Interviewer: The starting design is a 69-residue minibinder against the minimal polyketide synthase acyl carrier protein from Frankiaceae.

Target: MSTQWTADELLGFLEEQAGLPPEDRPANLDVTFTDIGLDSLAYLQLQAEVQERFGVDLPNEAPEGFTLADIMATVNNALLEPELA

Starting binder: MSARAREERDRRIFGGAMRSLREVKRGQRRNGDPARADEIAERKIAFLVRQGLADPEMVRELRRRFAAL

Predicted starting complex, target first:
Amino acid sequence: MSTQWTADELLGFLEEQAGLPPEDRPANLDVTFTDIGLDSLAYLQLQAEVQERFGVDLPNEAPEGFTLADIMATVNNALLEPELA
Amino acid sequence: MSARAREERDRRIFGGAMRSLREVKRGQRRNGDPARADEIAERKIAFLVRQGLADPEMVRELRRRFAAL
Repeated sequence: MSTQWTADELLGFLEEQAGLPPEDRPANLDVTFTDIGLDSLAYLQLQAEVQERFGVDLPNEAPEGFTLADIMATVNNALLEPELA
Repeated sequence: MSARAREERDRRIFGGAMRSLREVKRGQRRNGDPARADEIAERKIAFLVRQGLADPEMVRELRRRFAAL
């Protein structure tokens, strides 16, 4: 069914539900939530969305320096390697 | 859960939610789009309700405080 979670899907969610202004959409994913002006509630919203859609658990608190690229890698690695199976 | 523990949890949820809503207002103000700020705020409030973190009274207070920002 799902082959990969795309950057457009991640950024679209952030714009539509978490408060990322479209004008602040980053040119690349090597940015943290703080870098693009998003807070811990925004992260909680994304964490819940990822869990519901993909069954993937993101860290409960975004580590310092945890980028959107790291989030994408976490989800997509889990999608390529289903839990231990 | 005790009433005191529930009260502390609600206060923590409300405080965090208000911090997030203030950032929504600040960030969206830069692009002059108050209707989008309202839309995002409502999505965040709806999220809290779906998670069981906000009851109707908290929702009403969040909306009131956000409008006053």

How does it sit on the target?

Designer: It has no reliably predicted placement, so its contacts are unknown. All structures and outcomes here are computed; no binder has been made or measured.

Interviewer: What does K44S do in the binder's second helix?

Designer: Lys44 has no assignable partners, and replacing it is predicted to weaken binding. The mutant's placement is also uncertain, so contacts offer no explanation.

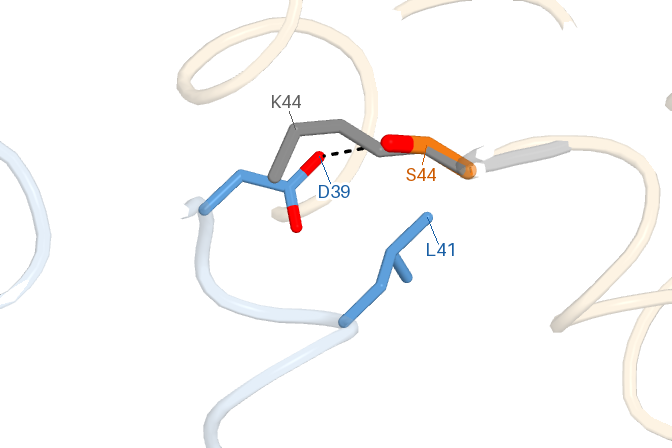
K44S with target Asp39 and Leu41, the old binder overlaid on the new pose; close-ups show the old side chain gray, the new orange and target residues blue. In every panel, a dashed line is a polar contact in that particular model; some don't hold up in repeat predictions, and the text doesn't count them.

Interviewer: And histidine there, K44H?

Designer: It ranks worse than the start, again without a dependable pose.

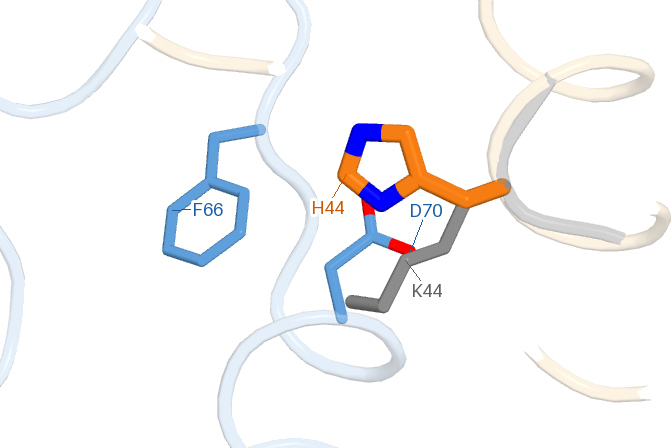
K44H with target Phe66 and Asp70, the old binder overlaid on the new pose.

Interviewer: What about S20D, in the first helix?

Designer: Ser20's partners are likewise unknown. Predicted affinity is lower with aspartate, for no structural reason I can establish.

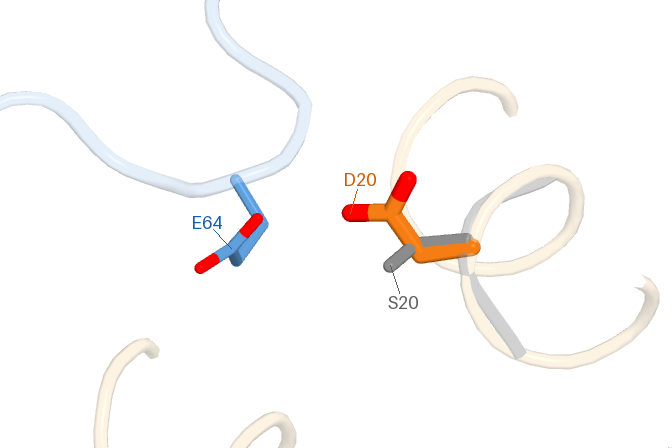
S20D with target Glu64, the old binder overlaid on the new pose.

Interviewer: How does F47V fare?

Designer: Trading this second-helix aromatic ring for a small branched side chain is predicted to be deleterious. Neither residue can be placed reliably.

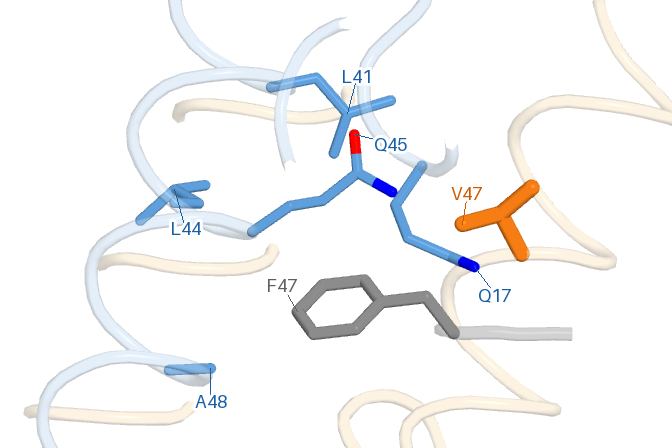
F47V with target Leu41, Leu44, Gln45 and Ala48.

Interviewer: And F47I?

Designer: Isoleucine also underperforms phenylalanine in silico, with the docking still unresolved.

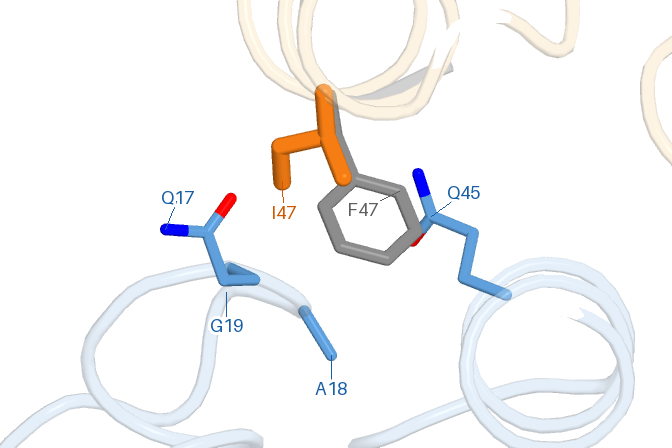
F47I with target Gln17, Ala18 and Gln45, the old binder overlaid on the new pose.

Interviewer: What does I40V do?

Designer: Shortening Ile40, in the second helix, by one carbon is predicted to be neutral. Its surroundings remain unclear, and isoleucine stays.

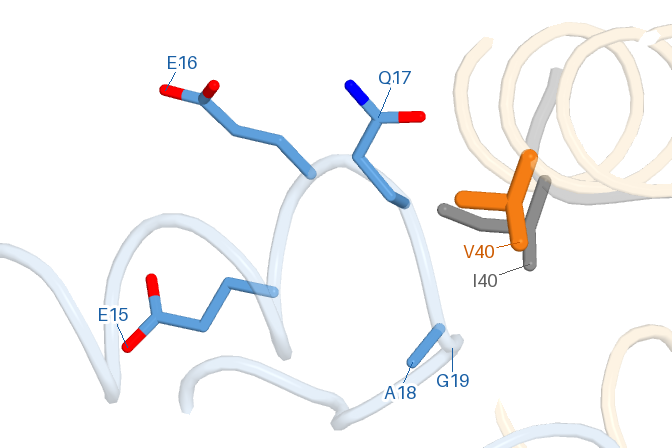
I40V with target Glu15 through Gly19.

Interviewer: What about S20E?

Designer: Glutamate ranks worse than serine and leaves the binder's position uncertain.

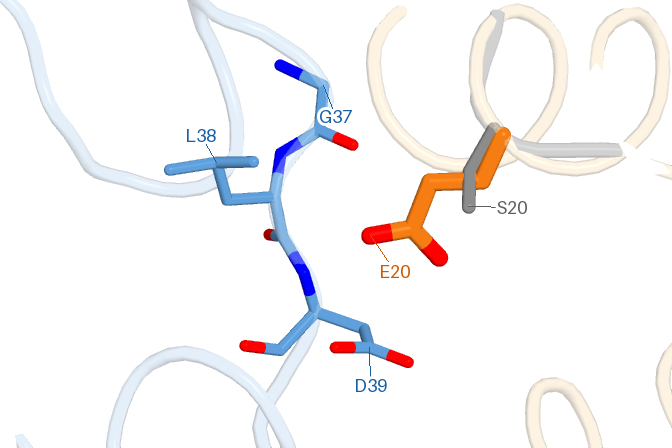
S20E with target Gly37, Leu38 and Asp39, the old binder overlaid on the new pose.

Interviewer: And the opposite charge, S20R?

Designer: That is predicted to weaken binding too. There is no trustworthy pose, but losses with both charges suggest that size may matter. The start remains the best design so far.

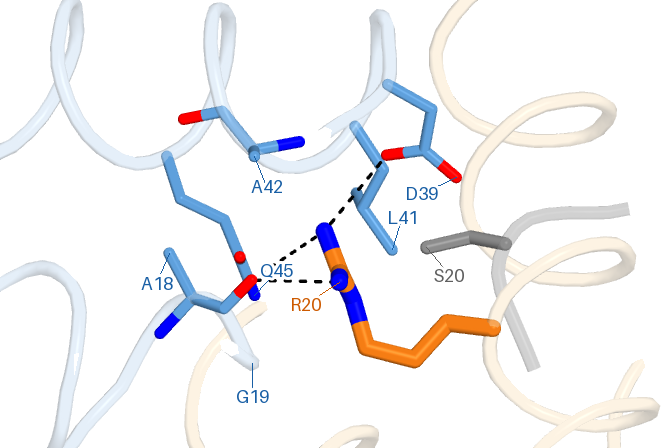
S20R with target Asp39, Leu41, Ala42 and Gln45.

Interviewer: What happens with G27R, in the first helix?

Designer: Gly27 has no side chain and no known contacts. With arginine, predicted affinity is far higher, making this the best design so far. The binder now has a defined pose. Its Arg27 forms a salt bridge with target Asp24, rests against Pro21 and Gly37, and hydrogen-bonds to the backbone of Ile36 and Gly37. A long, positive side chain with several hydrogen-bond donors probably anchors the binder by tying these two stretches of the target together.

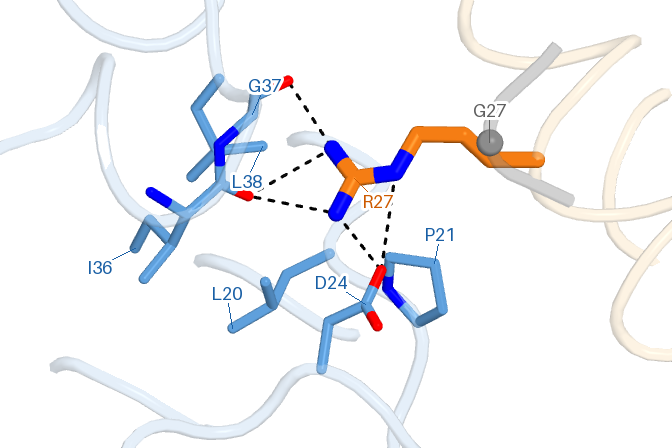
G27R with target Pro21, Asp24, Ile36 and Gly37.

Interviewer: With Arg27 carried forward, what does N31L do?

Designer: Asn31, in the first helix, lies against target Glu23. The mutant ranks worse. Leucine keeps that contact and adds target Pro21, but binder Gln28 loses its hydrogen bond to the backbone of target Gly19. That loss, or a nonpolar group beside a charged glutamate, may outweigh the added packing.

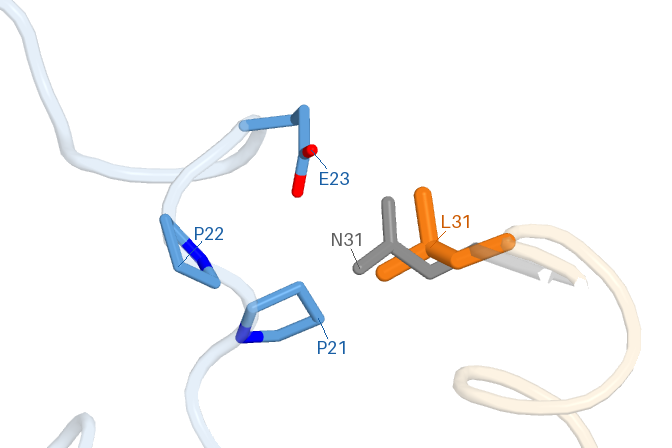
N31L with target Pro21, Pro22 and Glu23.

Interviewer: How about K44Y?

Designer: In this pose, binder Lys44 touches target Ala18 and Leu41 and hydrogen-bonds to Gln45 and the Ala18 backbone. Predicted affinity is far lower with tyrosine, and the pose becomes unreliable. Since serine and histidine also fall short in the starting design, the site probably suits lysine's combination of reach, flexibility and an amino tip.

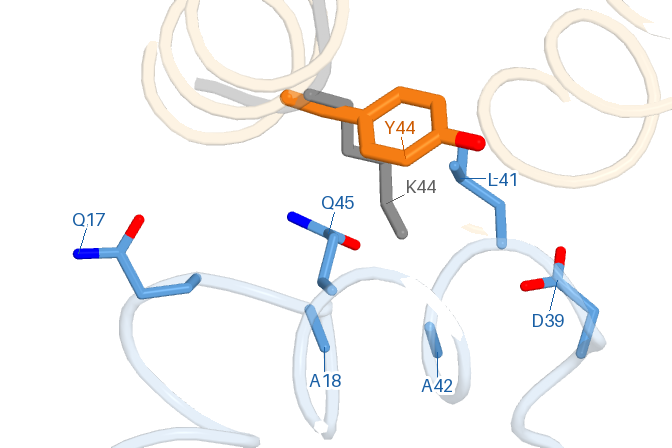
K44Y overlaid on the earlier pose, with target Ala18, Leu41 and Gln45.

Interviewer: And S20I?

Designer: Binder Ser20 hydrogen-bonds to target Asp39 and sits against Leu41. Isoleucine underperforms by a wide margin in silico, leaving no clear placement. It cannot make serine's side-chain hydrogen bond, and its bulk may crowd the site.

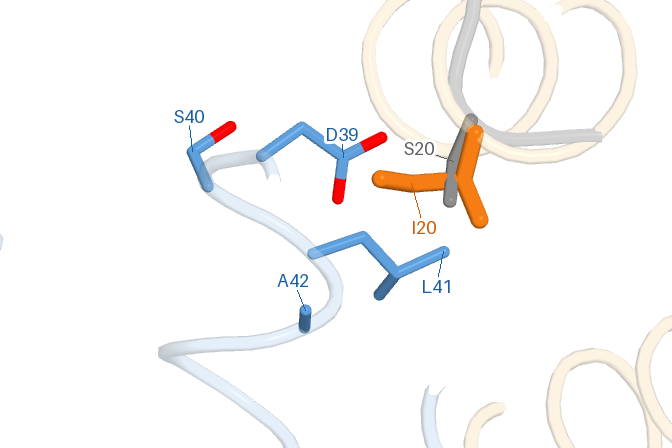
S20I overlaid on the earlier pose, with target Asp39 through Ala42.

Interviewer: What does R27S do?

Designer: It replaces the arginine that links target Asp24 with Ile36 and Gly37, and it ranks far worse. Serine touches only target Pro21. Binder Gln28 and Arg43 also lose hydrogen bonds to the target backbone at Gly19 and Glu16, respectively. Like glycine, serine seems to lack the length and charge to hold this end in place.

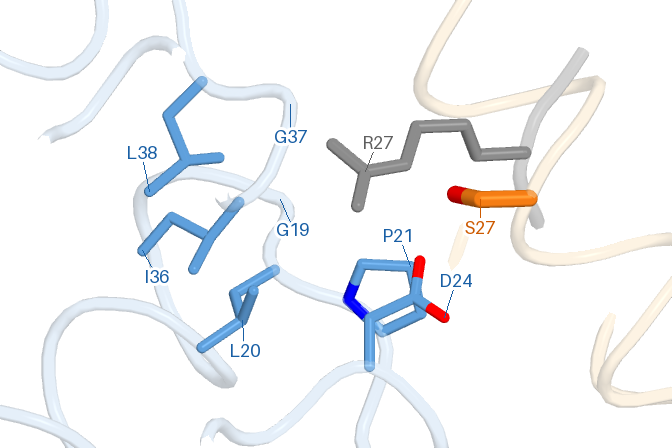
R27S with target Pro21, Asp24, Ile36 and Gly37.

Interviewer: What about S20D, now with Arg27 present?

Designer: The serine beside target Asp39 and Leu41 becomes an acid, which is predicted to weaken binding greatly. The binder no longer docks convincingly. Repulsion from Asp39 may contribute, but every replacement tried here is larger than serine, so the broader preference is probably for a small hydrogen-bond donor.

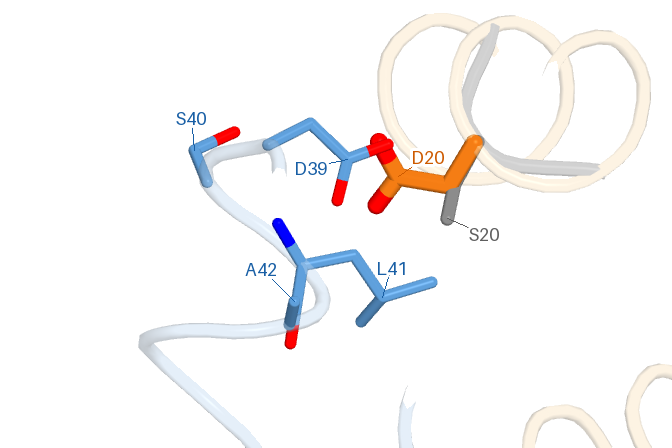
S20D overlaid on the earlier pose, with target Asp39 through Ala42.

Interviewer: How does V24Y fare?

Designer: Val24, in the first helix, only grazes target Ala18 and Gly19. The mutation is predicted to be strongly deleterious, and no dependable pose remains. There may be no room for a ring so near the target backbone: light contact need not mean spare space.

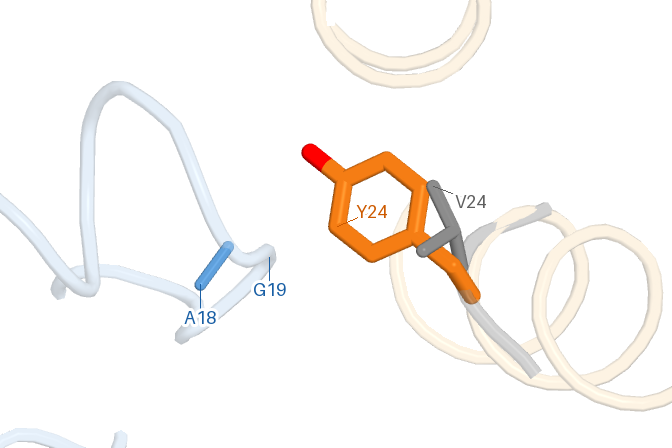
V24Y with target Ala18 and Gly19.

Interviewer: And G16M?

Designer: Gly16, also in the first helix, makes no consistent target contact. The mutant outperforms the best design so far in silico and takes its place. Met16 lies against target Leu41 and Leu44, and covering these nonpolar side chains probably more than repays the loss of binder Gln28's hydrogen bond to target Gly19. Methionine also favors a helix more than glycine does, which may help.

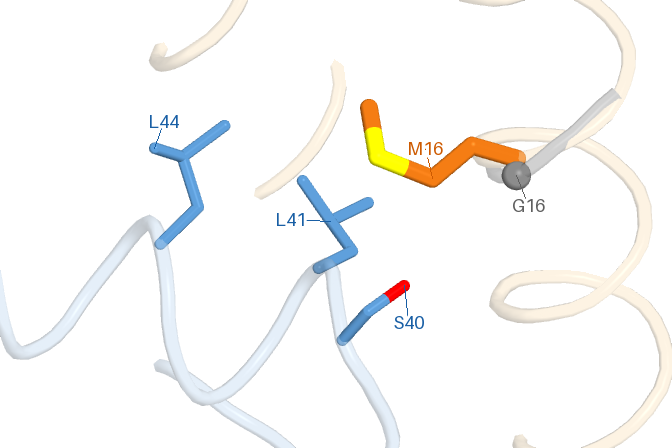
G16M with target Ser40, Leu41 and Leu44.

Interviewer: With Met16 and Arg27 in place, what does R36Y do?

Designer: Arg36, in the second helix, just brushes target Glu15. The mutant ranks about the same, so arginine stays. Tyrosine hydrogen-bonds to the target backbone at Glu15 and Leu20 and meets Pro21 and Pro22. Why these added contacts bring no predicted gain is unclear.

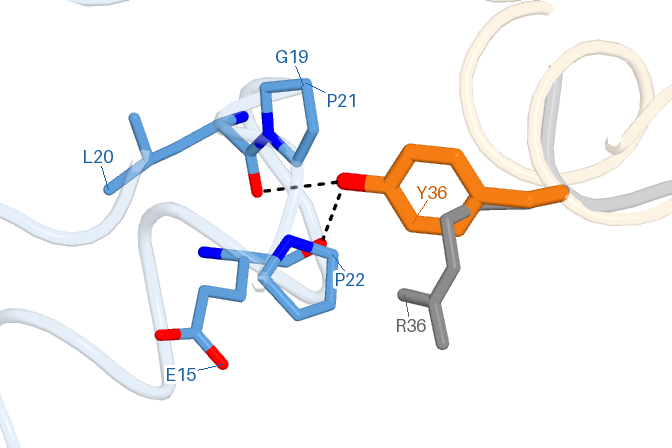
R36Y with target Glu15, Leu20, Pro21 and Pro22.

Interviewer: What about Q28F?

Designer: With Met16 present, Gln28 in the first helix has no persistent target partner. The mutation is predicted to be beneficial and is kept. Phe28 settles against the target loop at Gly19, Leu20 and Pro21. Meanwhile, binder Asn31 gains contact with target Glu23, and binder Ile40 loses contact with target Gly19. The flat ring probably suits this largely nonpolar stretch better than an unpaired amide.

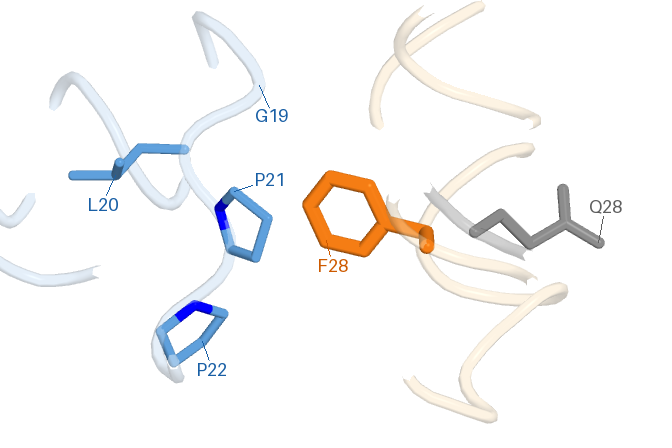
Q28F with target Gly19 through Pro22.

Interviewer: Which design is best overall?

Designer: The one carrying G16M, G27R and Q28F. It ranks far better than the start, and its interface is predicted with confidence.

Final binder: MSARAREERDRRIFGMAMRSLREVKRRFRRNGDPARADEIAERKIAFLVRQGLADPEMVRELRRRFAAL

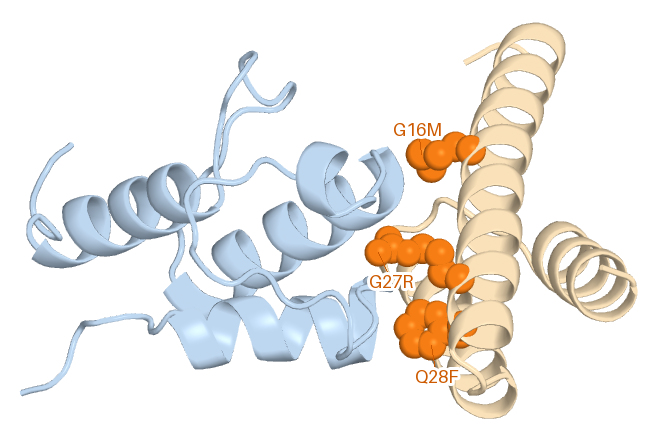
The final complex, with the target pale blue, the binder pale orange and side chains that differ from the start as orange spheres.

Interviewer: So what does this target want from a binder?

Designer: The predictions favor a long, positive side chain at binder position 27, where arginine reaches target Asp24 and the backbone of Ile36 and Gly37. They also favor nonpolar cover in two places. Binder Phe28 lies on the target loop from Gly19 to Pro21, while binder Met16 and Phe47 share target Leu41 and Leu44, with Phe47 extending to Gln45 and Ala48. Two polar binder residues appear important as well: a small serine at 20 for target Asp39, and a flexible lysine at 44 for target Gln45 and the Ala18 backbone.

On the binder, the predictions argue against larger or charged residues at 20, tyrosine at 24, glycine or serine at 27, leucine at 31, short or aromatic residues at 44, and smaller branched ones at 47. Extra contacts alone are a poor guide, since Leu31 and Tyr36 both add them without raising predicted affinity.